# Seminar notes: building a nanobody against a Prevotella anti-sigma factor antagonist

Our target is an anti-sigma factor antagonist from an unclassified Prevotella, and the chain shown may be just one domain of it. Proteins of this family typically bind an anti-sigma factor and so help free the sigma factor it holds.

Target sequence: MDFEVYQIGEQLDSFNSQEVQDGIKAIMDKGSNVVIDMTACDYISSTGLRVLLYSKKVTAAKGLNLYLVGVRDKVKDVMEVTGFNTFFESFSTMEECMEKVKE

The binder is a nanobody, and both chains are numbered sequentially from their first residue.

Starting binder sequence: EVQLVESGGGLVRAGGSLRLSCAASLRSPNAEFYSIGWFRQDPGKEREFVAAILLILDATSYPDSVKGRFTISKDNARNAVYLQMNNLKPEDTAVYYCAVADGAARLIEFYQYWGQGTQVTVSS

Predicted starting complex, target first:
Amino acid sequence: MDFEVYQIGEQLDSFNSQEVQDGIKAIMDKGSNVVIDMTACDYISSTGLRVLLYSKKVTAAKGLNLYLVGVRDKVKDVMEVTGFNTFFESFSTMEECMEKVKE
Amino acid sequence: EVQLVESGGGLVRAGGSLRLSCAASLRSPNAEFYSIGWFRQDPGKEREFVAAILLILDATSYPDSVKGRFTISKDNARNAVYLQMNNLKPEDTAVYYCAVADGAARLIEFYQYWGQGTQVTVSS
Repeated sequence: MDFEVYQIGEQLDSFNSQEVQDGIKAIMDKGSNVVIDMTACDYISSTGLRVLLYSKKVTAAKGLNLYLVGVRDKVKDVMEVTGFNTFFESFSTMEECMEKVKE
Repeated sequence: EVQLVESGGGLVRAGGSLRLSCAASLRSPNAEFYSIGWFRQDPGKEREFVAAILLILDATSYPDSVKGRFTISKDNARNAVYLQMNNLKPEDTAVYYCAVADGAARLIEFYQYWGQGTQVTVSS
């Protein structure tokens, strides 16, 4: 089963949460695994975290995988403090993610 | 709106078992994103994280001190969360609190709603 990458911009919050959720849904509707590229993202709100949780629920229900790439700095801190990081397979770089997905 | 009522506490001998219940009324459109957790507290000490379940994923979390002995679960039909406590030790004696946080959280400061607490006493 193939994967597709969805890239998050500078932030994931209430202003773009619906657009992000729709973009991820489009990937899942094709039956593709999802890679969320957060390399450019330096802010995430509670609404943004909910988008990621919802995406994890839906991918699991569809037998698809969801991966995070490039979670860093303040976003990494938020996810670690909340325990959020324990629910996702996360990679520092896209290269590491692609090596894991190919296995 | 969140309402929490704990029950099931009591006196038990070391090595015994006890099941705590948390009746949880979560009247929020965002309720699936909440975690329900258990904390415990000895007099004069800080509350200690014991277990949590993140409702949207059914994902459970435990500290090493109780892992393998305690199990958190939910019963959607009864709007309840349970803490099954096995192989109890005197060190497990505490007041146990049910609590709710928005999101996945092991840290007490993220828990906004708290029950009244239920006493668990483990005799040697």

The target's site is mostly helical. One stretch offers Ser46, Leu49, Arg50, Leu53, Tyr54, Lys56 and Lys57, a mix of greasy surface and positive charge. The other offers Val81, Thr82, Gly83, Phe84 and Phe87, which is largely greasy, with Gly83 in a loop.

The starting binder meets it with three loops. In CDR1, Phe33 lies against the target's Arg50 and Leu53, Asn30 hydrogen-bonds to Arg50, and Glu32 pairs with Lys57. In CDR2, Leu54, Ile56, Leu57 and Ala59 cover greasy surface. In CDR3, Asp102 forms a salt bridge with Arg50, while Ala104, Ala105 and Phe110 meet the second stretch.

All of this, structures and outcomes alike, is calculated; none of it has been measured. Each step makes its swaps on the best design to date, which we call the template.

## A59M/A105T

Step one puts Met at binder position 59 in CDR2 and Thr at 105 in CDR3. Predicted affinity falls a long way, so the template stays unchanged. In the template, Ala59 rests on the target's Phe87, and Ala105 shares a backbone-to-backbone hydrogen bond with Thr82. With both swaps in, the model finds no placement it trusts. Met is much larger than Ala, so crowding near Phe87 is one possible reason, but the pair can't be separated.

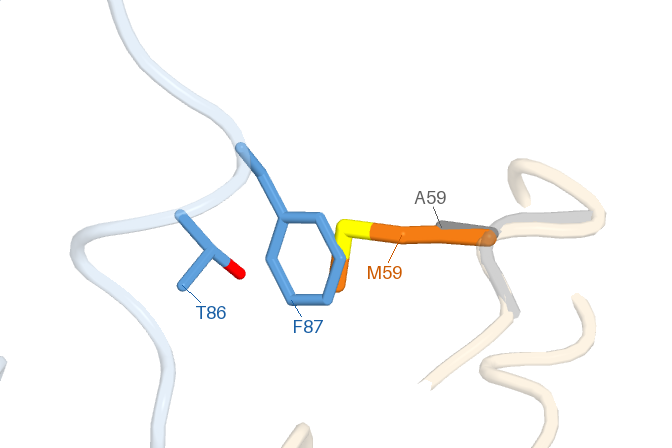
Close-up of A59M laid onto the earlier pose, with the old side chain in gray, the new one in orange, and the target's Thr86 and Phe87 in blue. Throughout, dashed lines are the polar contacts of just the one model drawn; the text counts only contacts that most of the models share.

## F33Y/L54R

Step two changes Phe33 in CDR1 to Tyr and Leu54 in CDR2 to Arg. The modelled interaction gets much weaker, and the template is kept. Phe33 sits on the target's Arg50 and Leu53, and Leu54 on Phe87; neither contact can be read once the pose becomes unreliable. Arg brings a positive charge to a site that already holds Arg50, Lys56 and Lys57, which may count against it.

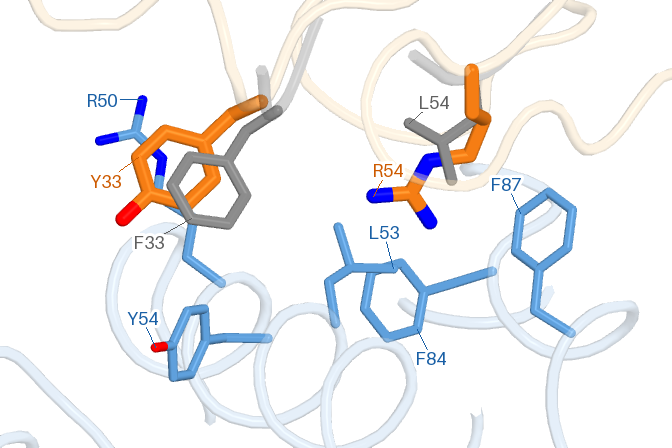
Close-up of F33Y and L54R laid onto the earlier pose, with the target's Arg50, Leu53, Tyr54, Phe84 and Phe87.

## A59G/A104V

Step three trims Ala59 in CDR2 to Gly and extends Ala104 in CDR3 to Val. This one comes out ahead in the prediction, and both swaps go into the template. Gly59 now only grazes the target's Phe87. Val104 keeps Phe84 and Phe87 and adds Gly83, while the binder's unchanged Phe33 also reaches Tyr54. A larger greasy side chain among the target's Phe residues is a reasonable explanation, though the two swaps arrive together.

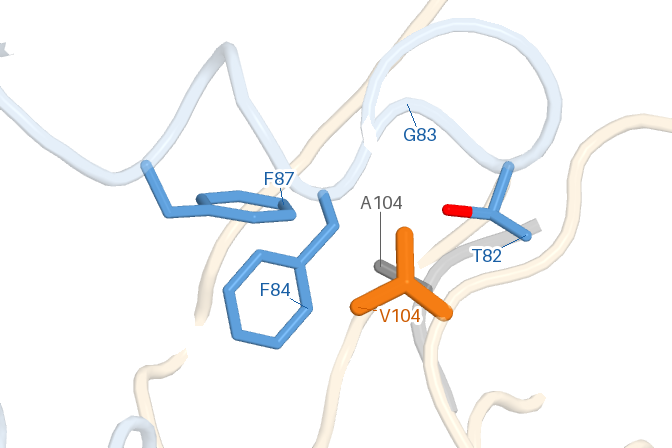
Close-up of A104V with the target's Thr82, Gly83, Phe84 and Phe87.

## F33Y/A105R

Step four tries Tyr at 33 in CDR1 again, this time with Arg at 105 in CDR3. Predicted affinity drops sharply, and the template stands. There, Phe33 covers the target's Arg50, Leu53 and Tyr54, while Ala105 makes only a glancing contact with Thr82. The variant gives no dependable pose. Arg is far bulkier than Ala and charged, which may suit this greasy stretch poorly; what Tyr33 contributes stays unclear.

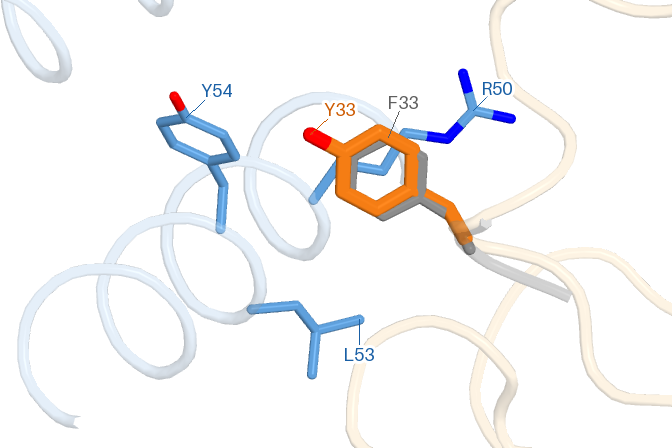
Close-up of F33Y with the target's Arg50, Leu53 and Tyr54.

## L54P/A105V

Step five places Pro at 54 in CDR2 and Val at 105 in CDR3. The variant lands far behind in the prediction, and nothing is carried forward. Leu54 lies on the target's Leu53 and Phe87 in the template, and Ala105 just brushes Thr82. The model can't settle the new complex. Pro is smaller than Leu and may cover less of that greasy surface, but Val105 could share the blame.

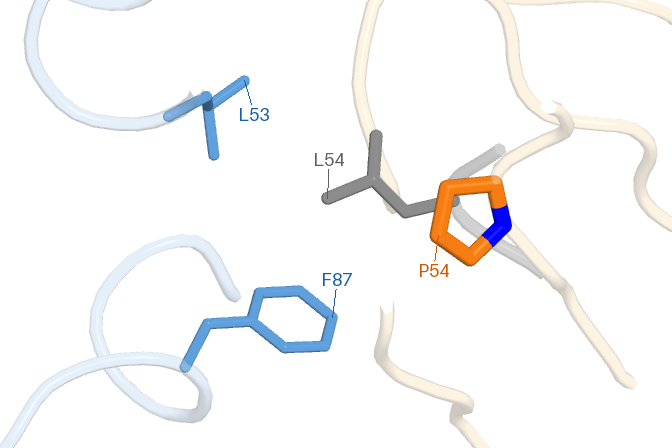
Close-up of L54P laid onto the earlier pose, with the target's Leu53 and Phe87.

## L57F/D102N/F110D

Step six makes three swaps: Leu57 in CDR2 to Phe, and in CDR3 Asp102 to Asn and Phe110 to Asp. The modelled interaction weakens greatly, so the template is untouched. Leu57 covers the target's Lys56, Lys57 and Phe87; Asp102 holds a salt bridge with Arg50; Phe110 hardly meets Thr82. No reliable pose survives. Asn has no charge to pair with Arg50, a likely cost, although three swaps at once prevent a firm verdict.

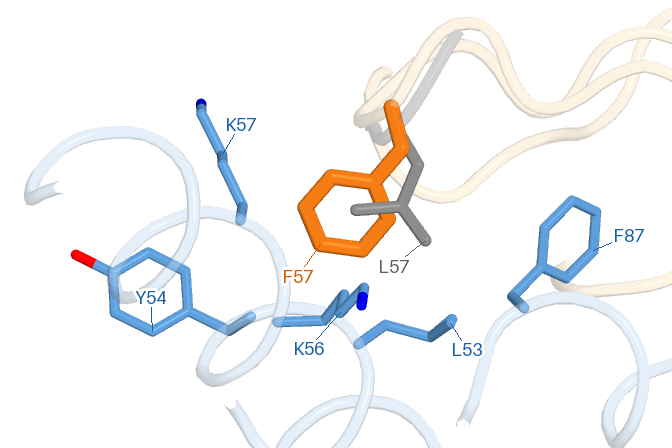
Close-up of L57F laid onto the earlier pose, with the target's Leu53, Tyr54, Lys56, Lys57 and Phe87.

## L54I/L57D/V104A

Step seven turns Leu54 into Ile and Leu57 into Asp, both in CDR2, and takes Val104 in CDR3 back to Ala. Predicted affinity falls heavily, and the template remains. All three residues touch the target's Phe87 there; Leu54 also meets Leu53, Leu57 meets both lysines, and Val104 meets Gly83 and Phe84. The new pose isn't trustworthy. Asp57 could in principle attract the lysines, but it gives up greasy cover, which is perhaps the larger loss.

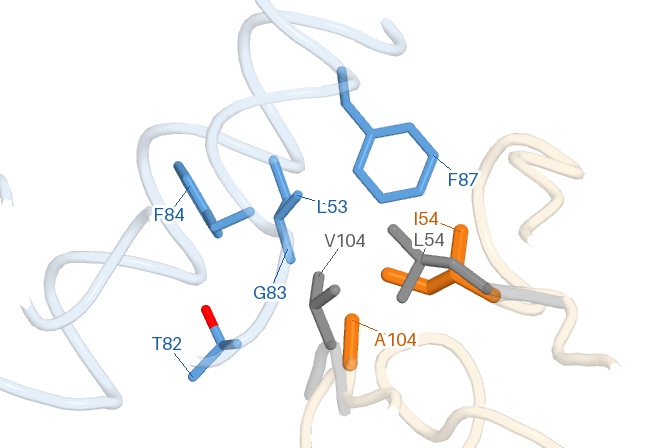
Close-up of V104A and L54I laid onto the earlier pose, with the target's Leu53, Thr82, Gly83, Phe84 and Phe87.

## N30D/V104A/F110E

Step eight swaps Asn30 in CDR1 for Asp, and in CDR3 Val104 for Ala and Phe110 for Glu. The prediction puts it ahead, and all three swaps enter the template. Asp30 still lies against the target's Arg50 and now forms a salt bridge with it. Ala104 touches Thr82 and Phe84, and Ala105 regains its backbone-to-backbone hydrogen bond with Thr82. Glu110 merely skims Thr82, as Phe110 did, and Phe33 loses Tyr54. The new charge pairing is the plainest gain, but no variant isolates it.

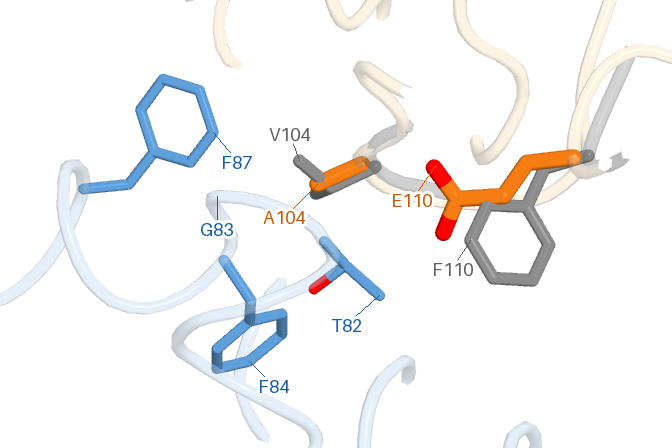
Close-up of V104A and F110E with the target's Thr82, Gly83, Phe84 and Phe87.

## F33M/A104M

Step nine puts Met at 33 in CDR1 and at 104 in CDR3. It finishes far behind in the prediction; the template holds. Phe33 rests on the target's Arg50 and Leu53, and Ala104 on Thr82 and Phe84, but the variant yields no pose worth reading. Met is greasy yet not aromatic, so position 33 may miss its ring, while 104 may not have room for so long a side chain.

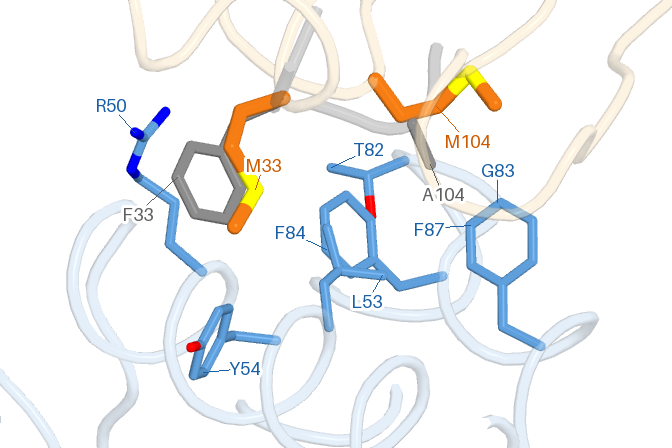
Close-up of A104M and F33M with the target's Arg50, Leu53, Tyr54, Thr82, Gly83, Phe84 and Phe87.

## A104S/R106Y

Step ten changes two CDR3 residues, Ala104 to Ser and Arg106 to Tyr. The modelled interaction becomes much weaker, and the template is retained. Yet this pose is readable and looks respectable. The Ser104 side chain hydrogen-bonds to the backbone of the target's Thr82 and touches Phe84 and Phe87. Tyr106 keeps Arg106's contact with Gly83, and Leu57 gains Leu53. These contacts don't explain the drop.

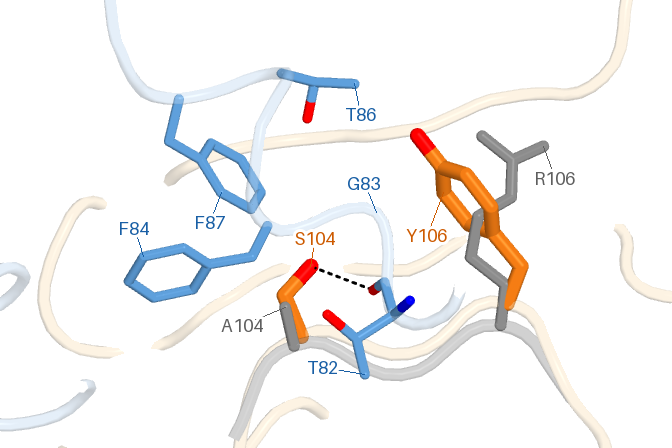
Close-up of A104S and R106Y with the target's Thr82, Gly83, Phe84, Thr86 and Phe87.

## I56M/G59F

Step eleven works in CDR2, with Ile56 going to Met and Gly59 to Phe. Predicted affinity plunges, and neither swap is kept. Ile56 lies across the target's Leu53, Tyr54 and Lys57, while Gly59 scarcely meets Phe87. The variant has no reliable pose. Phe is vastly bigger than Gly, so crowding at 59 is a fair guess, with Met56 an unresolved second suspect.

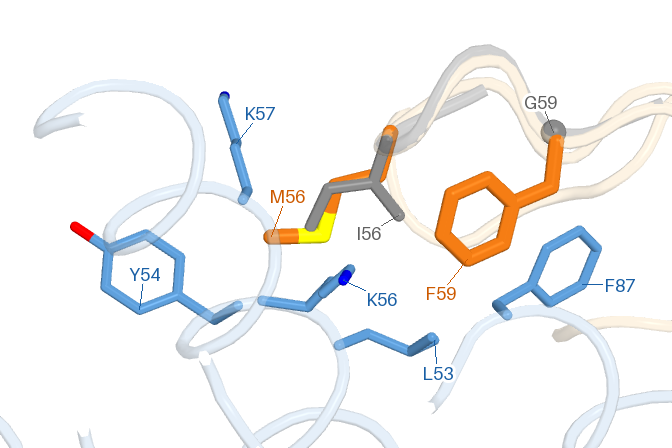
Close-up of I56M and G59F laid onto the earlier pose, with the target's Leu53, Tyr54, Lys56, Lys57 and Phe87.

## A105I/E110D

Step twelve, in CDR3, turns Ala105 into Ile and Glu110 into Asp. It comes out ahead in the prediction, and both swaps join the template. Ile105 keeps the backbone-to-backbone hydrogen bond with the target's Thr82 and adds contact with Gly83 and Phe87. Asp110 has no lasting contact. Elsewhere Leu54 gains Phe84, and Ala104 loses it. The extra greasy surface of Ile probably helps beside Phe87, though Asp110 comes along with it.

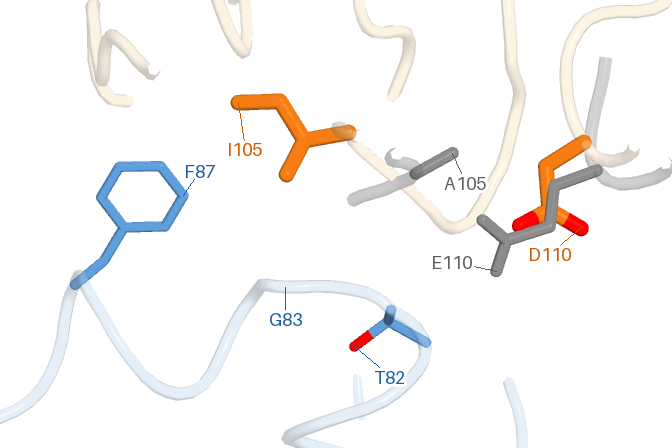
Close-up of A105I and E110D with the target's Thr82, Gly83 and Phe87.

## D30G/F33W

Step thirteen alters CDR1 twice, Asp30 to Gly and Phe33 to Trp. The modelled interaction gets far weaker, and the template stays. Trp33 keeps the target's Arg50 and Leu53 and even adds Tyr54. But Gly30 has no charge, and the salt bridge to Arg50 goes with it. Glu32 also loses its pairing with Lys57, and Ile56 leaves Leu53 and Tyr54, gaining only a hydrogen bond from its backbone to Lys57. The lost charge pairs likely outweigh the wider ring contact.

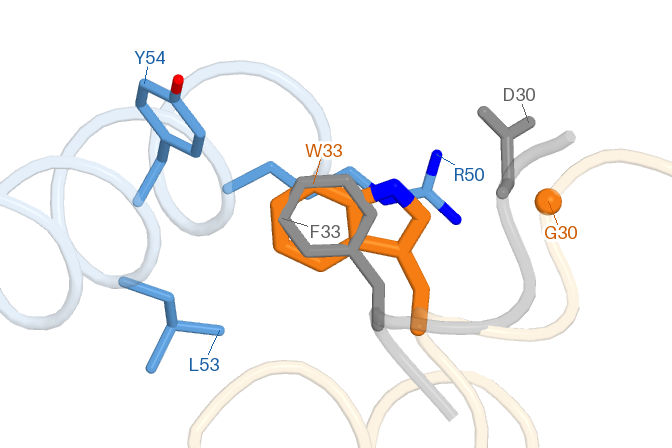
Close-up of F33W and D30G with the target's Arg50, Leu53 and Tyr54.

## D30Y/L107M

Step fourteen makes Asp30 in CDR1 a Tyr and Leu107 in CDR3 a Met. Predicted affinity falls, clearly but less drastically than in the step before, and the template is unchanged. Tyr30 still lies on the target's Arg50, but without a negative charge it can't keep the salt bridge. Met107 has only a faint contact with Val81, where Leu107 sat firmly, and Leu54 loses Leu53. The missing charge pair is a sensible partial reason.

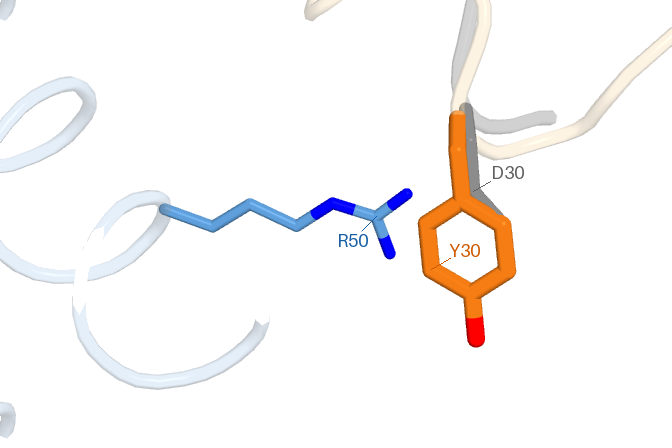
Close-up of D30Y with the target's Arg50.

## D30T/F33L

Step fifteen returns to CDR1, with Asp30 becoming Thr and Phe33 becoming Leu. The prediction places it far behind, so the template carries on. Both original residues touch the target's Arg50, Asp30 through a salt bridge as well, and Phe33 also covers Leu53. No pose can be trusted here. Thr is uncharged and Leu lacks an aromatic ring; either loss might matter.

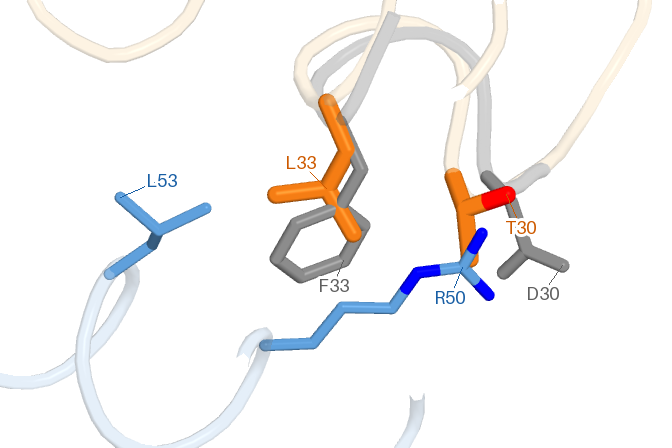
Close-up of F33L and D30T with the target's Arg50 and Leu53.

## F33Q/A104S

Step sixteen puts Gln at 33 in CDR1 and Ser at 104 in CDR3. Predicted affinity sinks steeply, and the template is kept. Phe33 is on the target's Arg50 and Leu53, and Ala104 on Thr82, but the variant's contacts can't be read with confidence. Gln is polar where Phe is greasy, a probable handicap beside Leu53. The part played by Ser104 remains open.

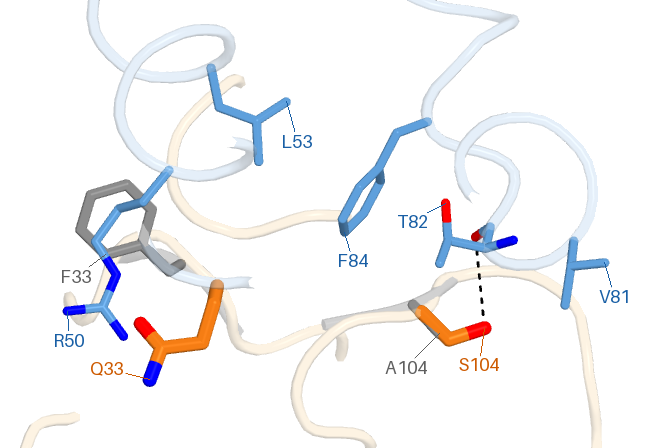
Close-up of F33Q and A104S with the target's Arg50, Leu53, Val81, Thr82 and Phe84.

## G103L/A104S

Step seventeen changes neighbors in CDR3, Gly103 to Leu and Ala104 to Ser. The modelled interaction gets stronger, and both swaps enter the template. Gly103 barely met the target's Thr82 and Phe84; Leu103 now covers Ser46, Arg50 and Phe84. Ser104 has only light contact with Val81, Thr82 and Phe84, and Leu54 lets go of Leu53. The new greasy side chain at 103 is the likelier source of the gain, though the swaps are not tested apart.

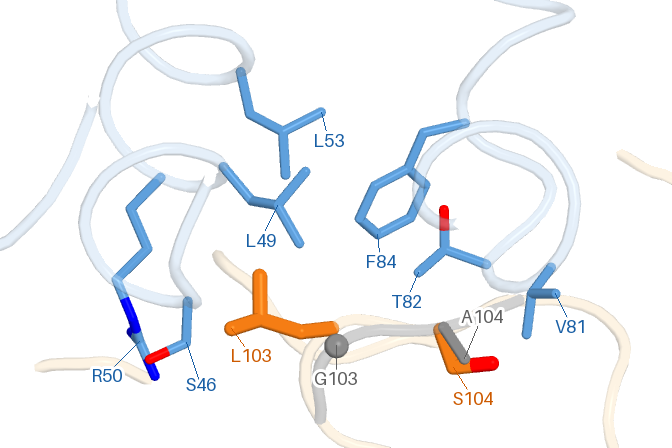
Close-up of G103L and A104S with the target's Ser46, Leu49, Arg50, Leu53, Val81, Thr82 and Phe84.

## F33T/S104D

Step eighteen sets Thr at 33 in CDR1 and Asp at 104 in CDR3. It falls far behind in the prediction, and the template survives. Thr33 hydrogen-bonds to the target's Arg50 and still touches Leu53, while Asp104 sits on Thr82. So contacts persist, but Thr is smaller than Phe and has no ring, and the hydrogen bond may not make up for that. Asp104 may add to the loss.

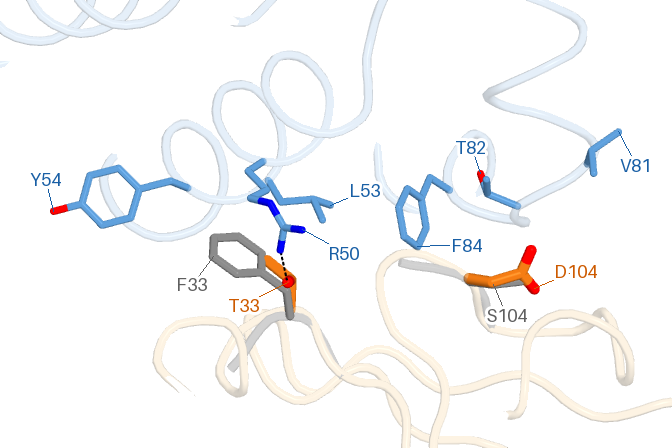
Close-up of F33T and S104D with the target's Arg50, Leu53, Tyr54, Val81, Thr82 and Phe84.

## T60I/L103F

Step nineteen takes Thr60 in CDR2 to Ile and Leu103 in CDR3 to Phe. Predicted affinity falls far, and neither swap is adopted. Ile60 has the same marginal contact with the target's Phe87 as Thr60, and Phe103 touches the same Ser46, Arg50 and Phe84 as Leu103. The listed contacts give no explanation for so large a drop.

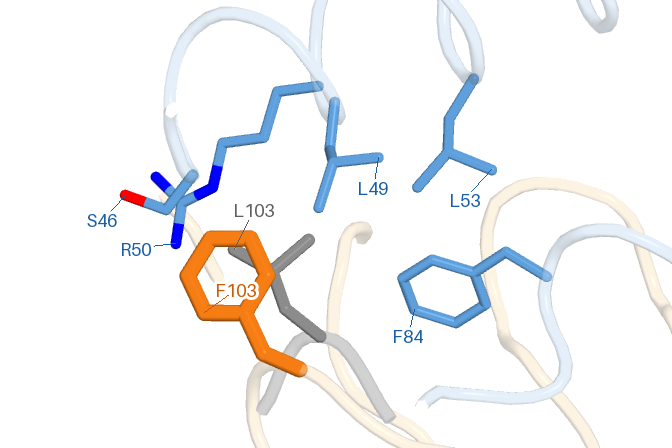
Close-up of L103F with the target's Ser46, Leu49, Arg50, Leu53 and Phe84.

## Where the template ends up

The best design is therefore the one from step seventeen, carrying N30D/A59G/G103L/A104S/A105I/F110D relative to the start. Its predicted affinity is far higher than the starting binder's, and its modelled interface is a confident one.

Final binder sequence: EVQLVESGGGLVRAGGSLRLSCAASLRSPDAEFYSIGWFRQDPGKEREFVAAILLILDGTSYPDSVKGRFTISKDNARNAVYLQMNNLKPEDTAVYYCAVADLSIRLIEDYQYWGQGTQVTVSS

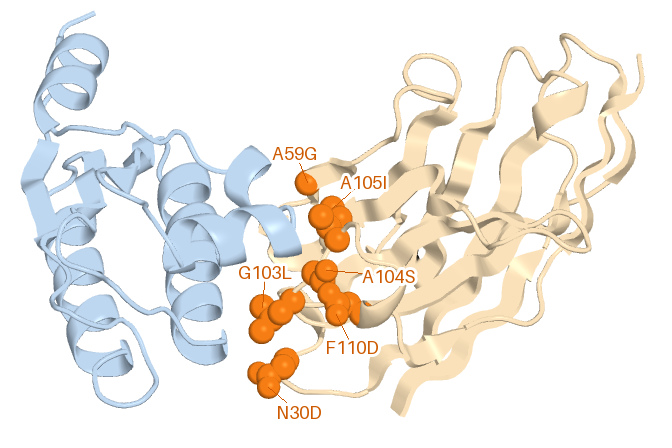
The whole final complex, with the target in pale blue, the binder in pale orange, and the side chains that differ from the start as orange spheres.

## What this target wants from a binder

The predictions favor negative charge around the target's Arg50 and Lys57. Binder Asp30 and Asp102 both pair with Arg50, and Glu32 pairs with Lys57. Every step that removes the charge at 30 or 102 does worse, though always with another swap alongside.

They also favor keeping Phe at 33, against Arg50 and Leu53. Tyr, Met, Trp, Leu, Gln and Thr all appear in losing steps, but never alone, so this is a strong hint and not proof.

In CDR2, greasy Leu54, Ile56 and Leu57 cover Leu53, Phe84, Phe87 and the flanks of Tyr54 and the lysines. Every replacement tried there sits in a losing combination. Position 59 seems to want something small: Gly is in a winning step, while Met and Phe are in losing ones.

In CDR3, Leu at 103 and Ile at 105 add greasy contact in winning steps. Shape seems to matter as well as greasiness, since Phe103, Val105 and Thr105 appear in losing steps, as does the charged Arg105. Position 104 is best kept modest in size: Ala, Val and Ser each appear in a winning step, Met and Asp only in losing ones. Ser104 also loses twice, so its partners matter. Position 110 carries little of the interface, and Asp there appears in both a losing and a winning step.

What to avoid, then, is positive charge at 54 or 105, bulk at 59, and giving up the acids that face Arg50. Since most swaps travel in company, the natural next test is to make them one at a time.